Reshaping a nanobody against a Devosia DUF6894 protein

The starting design is a 119-residue nanobody that has no well-defined predicted position on its target, a DUF6894 family protein from an unclassified Devosia (the sequence may be just one domain). Every structure and binding effect described here is computed, and none comes from a laboratory measurement.

Target sequence: MPRFFFDIHDSDGLFRDDAGLELENMDVAVGMARRTLSDMVRDAFRDSQTTELSVQIRDGSQGPVVLTVKLETRDEAEDQSR

Starting nanobody: QVQLVESGGGLVQAGGSLRLSCAASGIRFSKYNFGWYRQAPGKERELVAGIEALFGRPYYADSVKGRFTISRDNAKNTVYLQMNSLKPEDTAVYYCAAVNRFRPDLKYWGQGTQVTVSS

Co-folded model of the target and the binder:
Amino acid sequence: MPRFFFDIHDSDGLFRDDAGLELENMDVAVGMARRTLSDMVRDAFRDSQTTELSVQIRDGSQGPVVLTVKLETRDEAEDQSR
Amino acid sequence: QVQLVESGGGLVQAGGSLRLSCAASGIRFSKYNFGWYRQAPGKERELVAGIEALFGRPYYADSVKGRFTISRDNAKNTVYLQMNSLKPEDTAVYYCAAVNRFRPDLKYWGQGTQVTVSS
Repeated sequence: MPRFFFDIHDSDGLFRDDAGLELENMDVAVGMARRTLSDMVRDAFRDSQTTELSVQIRDGSQGPVVLTVKLETRDEAEDQSR
Repeated sequence: QVQLVESGGGLVQAGGSLRLSCAASGIRFSKYNFGWYRQAPGKERELVAGIEALFGRPYYADSVKGRFTISRDNAKNTVYLQMNSLKPEDTAVYYCAAVNRFRPDLKYWGQGTQVTVSS
């Protein structure tokens, strides 16, 4: 089975995956990355800050494939004072 | 305030099963590697099983491989240890530990739960 590496970027920085996971195909890897992003978003919402979260999938031959989520809270009244 | 609360310990016959739980609060659960450690009287505390942050890659001590299964539920902020085919030598206090994946100096321990396996 091919091996996929999942690099993570969040408010703490970049985490490079040196171990990887053996998964059947890229569709399975994307499904896992989506589930992982959901967990990251849940934790990030506790801070109510603007942030960007990503998971990059590498397999050495395809891609990379990147899934990105931007979390933003805007108060239109506060923004107008800028 | 960080809290790790273990539960599920008890007395069980050899060959039996127990499931330990570790409920975590006060941390960003998805940023932590978790481990189960155990300490028997007169022995050093030893790693039993670990589970990686986010992707949940498990690791086991040789003495429990094939008998114990660690898992995590990120939605419930909980780590589990399923212990099957228990032996008297598994008797110990079991501790949950959490270590931040970026800041390994950020490490937290639970209070422990007693597991006693009778022959």

Residues are numbered sequentially along each chain, not by an antibody scheme. Each round mutates the best design so far and is compared with it. Mutated residues always belong to the nanobody, and their contact partners to the target.

1. F55->M in CDR2 and F102->H in CDR3 together rank higher than the start. The nanobody now settles into a pose, with M55 against target F6 and T36, on a strand and a helix respectively, and H102 against the loop residue D12. With no reliable earlier pose to compare, neither mutation can be singled out. Both are carried forward.

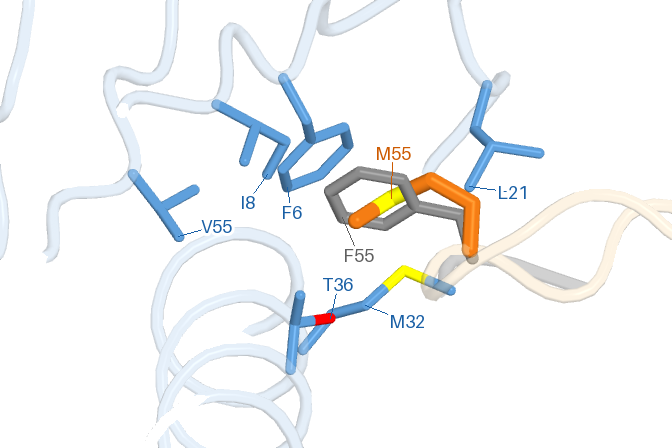
F55->M near target F6, M32 and T36, with the old side chain gray, the new one orange and target residues blue. Dashes in these pictures mark polar contacts in a single prediction; the text follows the consensus of the predictions, so the two can differ.

2. S30->N and K31->I, both in CDR1, give a large predicted loss. S30 hydrogen-bonds to target D43, while K31 hydrogen-bonds to S11 and forms a salt bridge with D12. The variant has no dependable pose. Isoleucine can replace neither of the lysine's polar interactions, though the asparagine may share the blame.

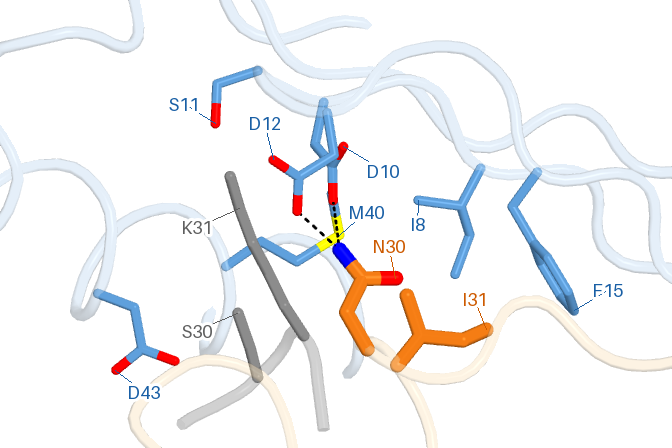
S30->N and K31->I beside target D10, S11, D12 and D43.

3. S30->K on its own ranks far lower. The serine's hydrogen bond to target D43 gives way to an unresolved pose. A lysine might seem a natural partner for aspartate, but this spot apparently prefers a short hydrogen-bond donor to a long, charged one.

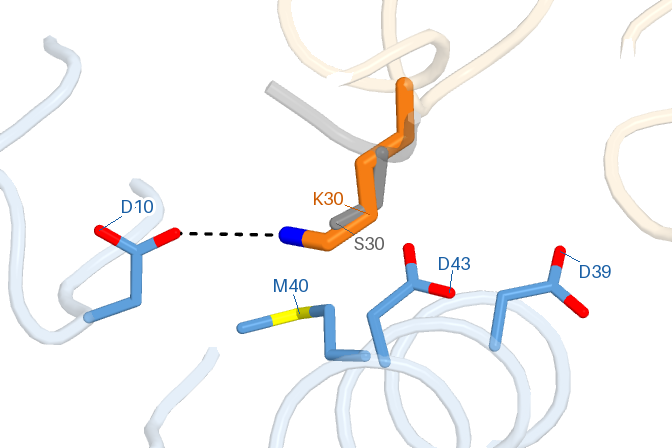
S30->K among target D10, D39, M40 and D43.

4. R101->M and H102->F in CDR3 are predicted to strengthen binding. M101 gives up the arginine's salt bridge with target D10 but still lies against I8 and F15, a hydrophobic patch that should suit an uncharged chain. Where histidine touches only D12, F102 spreads over I8, D10 and D12 through F15.

Elsewhere, nanobody N100 gains a hydrogen bond to target D12, S30 reaches D39, and R28 trades a hydrogen bond to the D43 backbone for packing against A44. Both mutations join the best design so far.

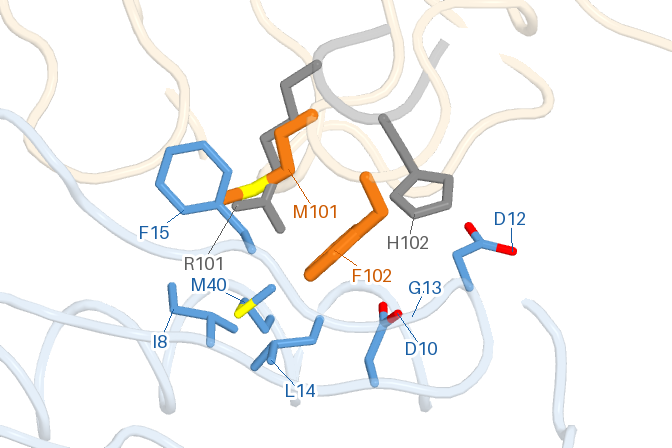
R101->M and H102->F against target I8, D10, D12 and F15.

5. Lengthening a CDR3 amide with N100->Q ranks worse. Asparagine hydrogen-bonds to target D12, whereas glutamine only grazes it. The functional group is the same, so the extra methylene probably puts it out of register.

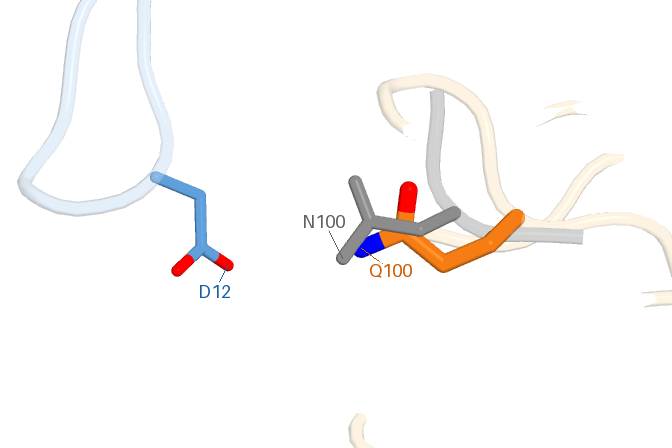
N100->Q next to target D12.

6. R57->K in CDR2 with M101->P in CDR3 is predicted to weaken binding greatly, and no clear pose survives. R57 forms a salt bridge with target D17 and a hydrogen bond to the G20 backbone, a combination that lysine may struggle to span. Proline could also distort CDR3 where M101 meets I8 and F15. Either explanation is possible.

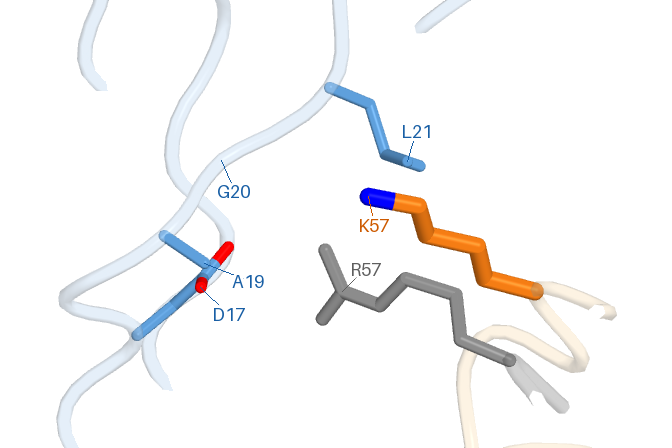
R57->K beside target D17, A19, G20 and L21.

7. The CDR1 mutation R28->Y brings a predicted loss. Tyrosine still rests on target D43 and A44 and adds hydrogen bonds to the backbone of M40 and A44. However, the arginine's salt bridge with D47 and hydrogen bond to T51 disappear, as does the bond from nanobody N100 to D12. The new bonds seem a poor exchange for the charge pairing.

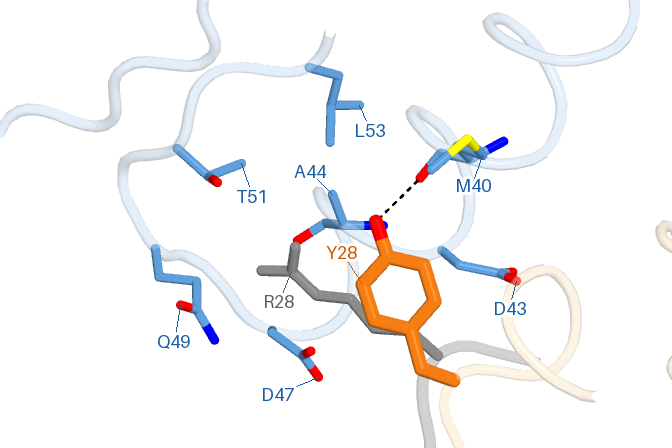
R28->Y near target M40, D43, A44, D47 and T51.

8. With L54->P in CDR2 and F102->L in CDR3, the design ranks lower. Proline keeps the contacts of L54 with target I8, F15 and T36, but L102 covers only D12 and F15. Nanobody R57 picks up A19, while R28 leaves A44 and N100 loses its bond to D12. The smaller footprint at 102 is the visible suspect, although proline may carry its own cost.

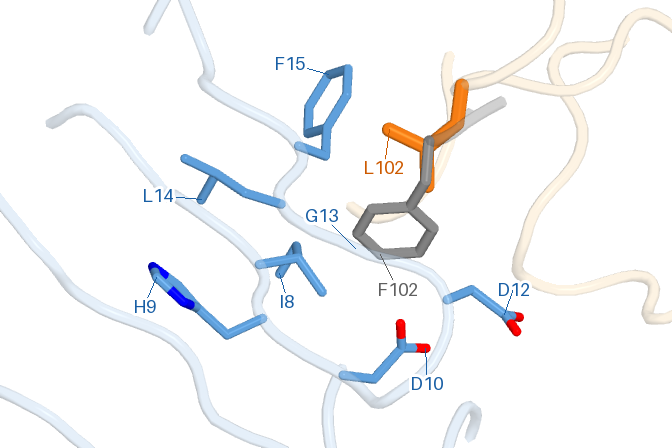
F102->L against the target stretch that includes I8, D12 and F15.

9. R57->Q and F102->A also rank worse. Neutral Q57 leans on target L21 instead of bonding to D17 and G20, and A102 reaches only F15. The nanobody also loses the contact of R28 with A44, the bond from N100 to D12 and a backbone hydrogen bond between framework N74 and R42. With both CDR2 and CDR3 giving ground, the cost cannot be apportioned.

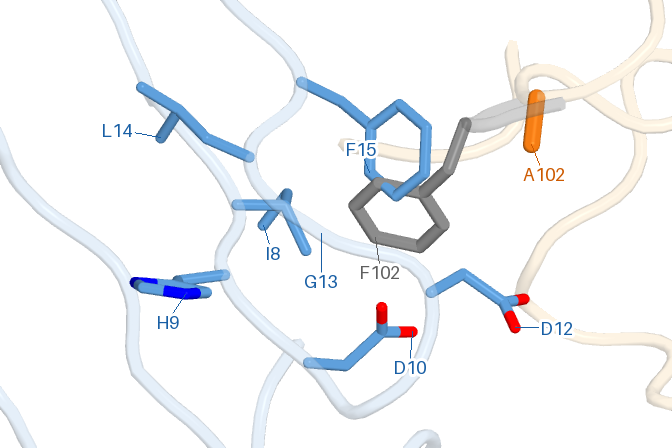
F102->A facing target I8, D10, D12 and F15.

10. F29->Y and S30->T in CDR1 are predicted to weaken binding. Both positions keep their hydrogen bonds to target D43, but T30 packs against D39 and D43 where serine packs against D39 and M40. Farther away, N100 loses its bond to D12 and F102 lifts off I8. This suggests that modest additions in CDR1 can shift the seating of CDR3.

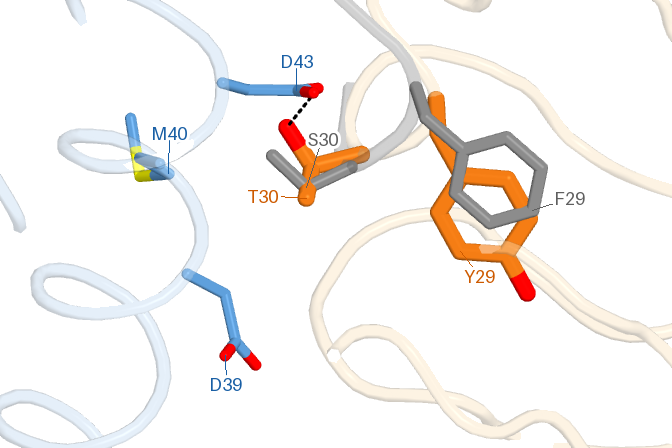
F29->Y and S30->T by target D39, M40 and D43.

11. Pairing S30->R with F102->I produces a large predicted loss and leaves the pose uncertain. A long cation again replaces the serine at target D43, echoing round 3. Branched isoleucine is also unlikely to reproduce the flat face that F102 presents to the stretch from I8 to F15.

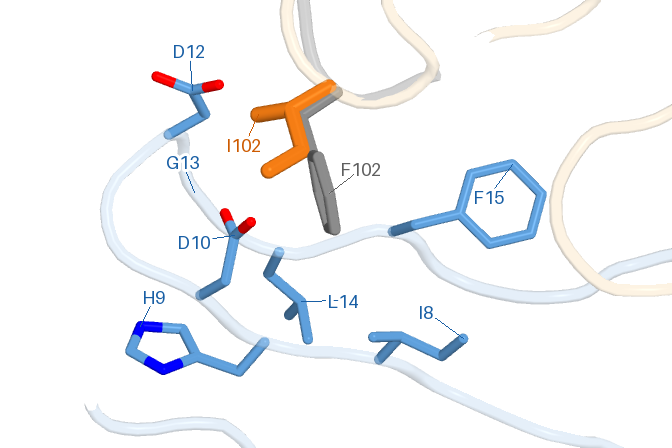
F102->I, laid onto the earlier design's pose, near target I8, D12 and F15.

12. S30->K together with N100->L ranks far worse, again without a settled pose. Leucine cannot make the asparagine's hydrogen bond to target D12. But lysine at 30, by D39, M40 and D43, is enough to unseat an earlier design, so this round says little about position 100.

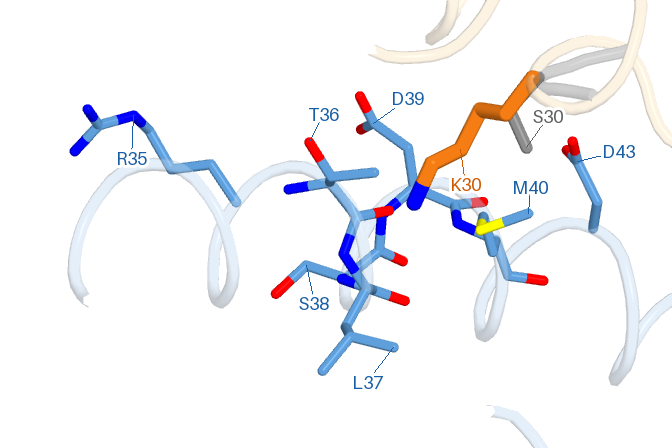
S30->K, laid onto the earlier design's pose, alongside target D39, M40 and D43.

13. R28->H in CDR1 and L54->Q in CDR2 rank far lower, and the nanobody finds no convincing position. Histidine is shorter than arginine and mostly neutral, so it is a poor candidate for the salt bridge with target D47. Glutamine puts a polar group where leucine meets I8, F15 and T36. Both changes could contribute.

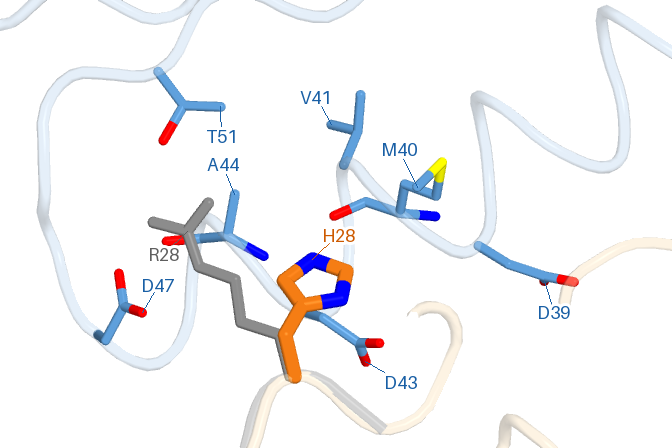
R28->H, laid onto the earlier design's pose, near target D43, A44, D47 and T51.

14. R103->N in CDR3 gives a predicted loss. Arginine lies against target D12, while asparagine makes no lasting contact. The hydrogen bonds from N100 to D12 and N74 to R42 go too, along with the packing of F102 on I8. The long side chain may help brace CDR3 against the acidic loop.

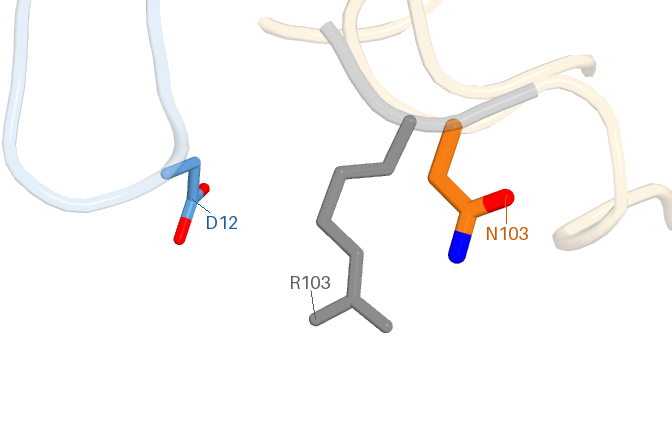
R103->N beside target D12.

15. R28->P with S30->Y ranks lower. Proline only brushes target D43, giving up A44, D47 and T51. Y30 packs along D39, M40 and D43 and hydrogen-bonds to D10 instead of D43, while N100 loses its bond to D12. A pose persists, so bulk alone probably does not explain the trouble with lysine at 30.

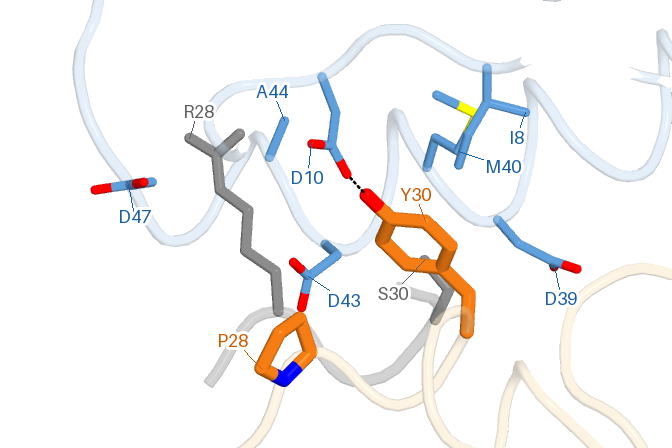
R28->P and S30->Y among target D10, D39, M40, D43 and D47.

16. M55->F in CDR2 is predicted to strengthen binding greatly. Methionine at this stage touches target F6 and L21, and phenylalanine keeps both while adding M32. A rigid ring plausibly fills this hydrophobic site better than a flexible chain. F102 also gains H9, though the bond from N74 to R42 is lost. The mutation is kept, which means both changes from round 1 have now been reversed.

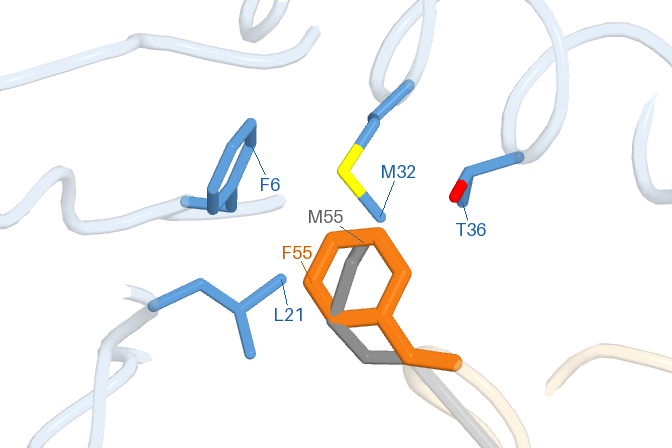
M55->F among target F6, L21, M32 and T36.

17. F29->K in CDR1 and L54->D in CDR2 cause a large predicted loss, with no trustworthy pose. L54 now lies against target D17, so aspartate would bring like charges together. F29 binds D43 through its backbone, which lysine could also do, but removing the ring may disturb the shape of CDR1.

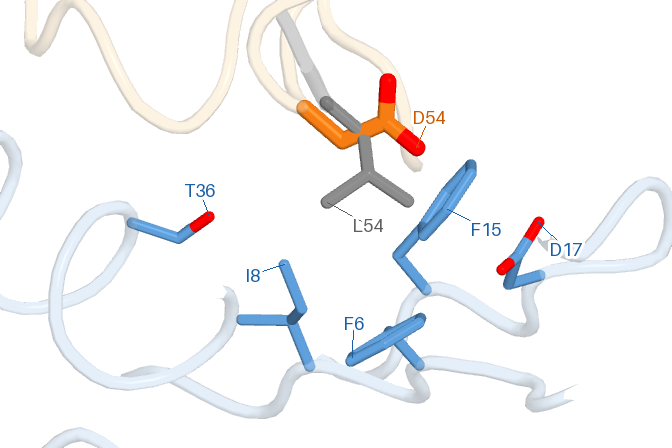
L54->D, laid onto the earlier design's pose, near target I8, F15, D17 and T36.

18. M101->F and F102->R in CDR3 rank far worse. F101 meets target F15, as methionine does. R102 forms a salt bridge with D10 and hydrogen-bonds to the backbone of D12, G13 and L14, but no longer covers I8 or H9. CDR2 gains contacts with T36 and L21, while CDR1 loses contacts with D39, A44 and T51. The added polar bonds evidently do not make up for what the two mutations disturb.

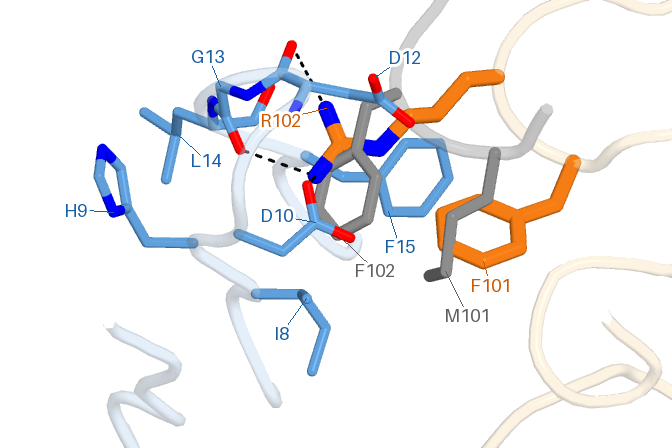
M101->F and F102->R against target I8, D10, D12 and F15.

19. N33->D in CDR1 with M101->R in CDR3 ranks far lower. Neither residue at 33 makes a steady contact, and R101 lies on target F15 without the salt bridge to D10 that it had before round 4. L54 moves from D17 to T36 and M40, and S30 loses M40. An unpaired charge on a hydrophobic patch is a likely cost, though D33 also adds negative charge near an acidic target.

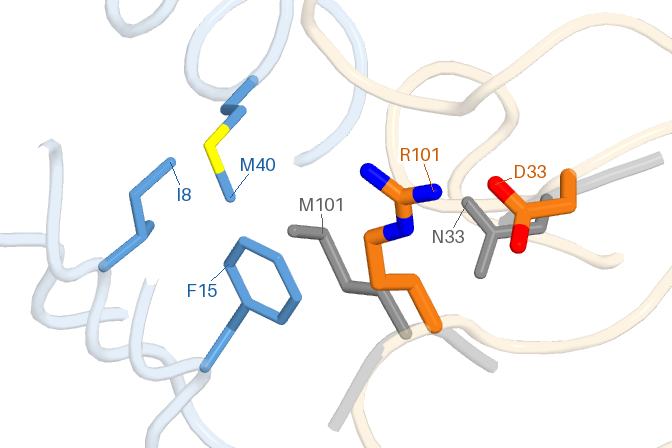
N33->D and M101->R with target I8, F15 and M40.

The best design overall comes from round 16. It has a well-defined predicted interface and ranks far higher than the start. Because positions 55 and 102 are back to phenylalanine, its only net mutation is R101->M, so that comparison isolates the predicted benefit of methionine. It also suggests that the ranking of residues at 55 and 102 depends on what occupies 101.

Final nanobody: QVQLVESGGGLVQAGGSLRLSCAASGIRFSKYNFGWYRQAPGKERELVAGIEALFGRPYYADSVKGRFTISRDNAKNTVYLQMNSLKPEDTAVYYCAAVNMFRPDLKYWGQGTQVTVSS

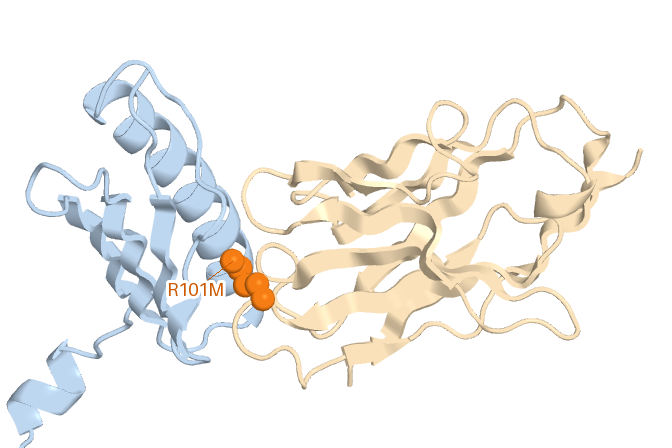
The final complex, with the target pale blue, the nanobody pale orange and the side chain that differs from the start as orange spheres.

For this target, the predictions favor hydrophobic packing bordered by well-placed polar groups. The packing calls for methionine at nanobody position 101 against target F15, phenylalanine at 102 along the stretch from I8 to F15, and phenylalanine at 55 against F6, L21 and M32. L54 is retained, although it is never changed alone.

On the helical side, the predictions favor R28 for target D47 and T51, with a small serine at 30 and the backbone of F29 bonding to D43. Framework N74 meets D39, and A75 and N77 meet R46. The other acidic sites are served by K31 at D10 and D12, R57 at D17, and N100 and R103 at D12.

The predictions argue against arginine at 101, lysine at 30, a longer amide at 100 and giving up the arginine at 28 or 103. Less directly, since the evidence comes from paired mutations, they disfavor arginine at 30, polar residues at 54 and non-aromatic residues at 102. The target is acidic, but positive charge appears to help only where it fits the local geometry and leaves the hydrophobic packing intact.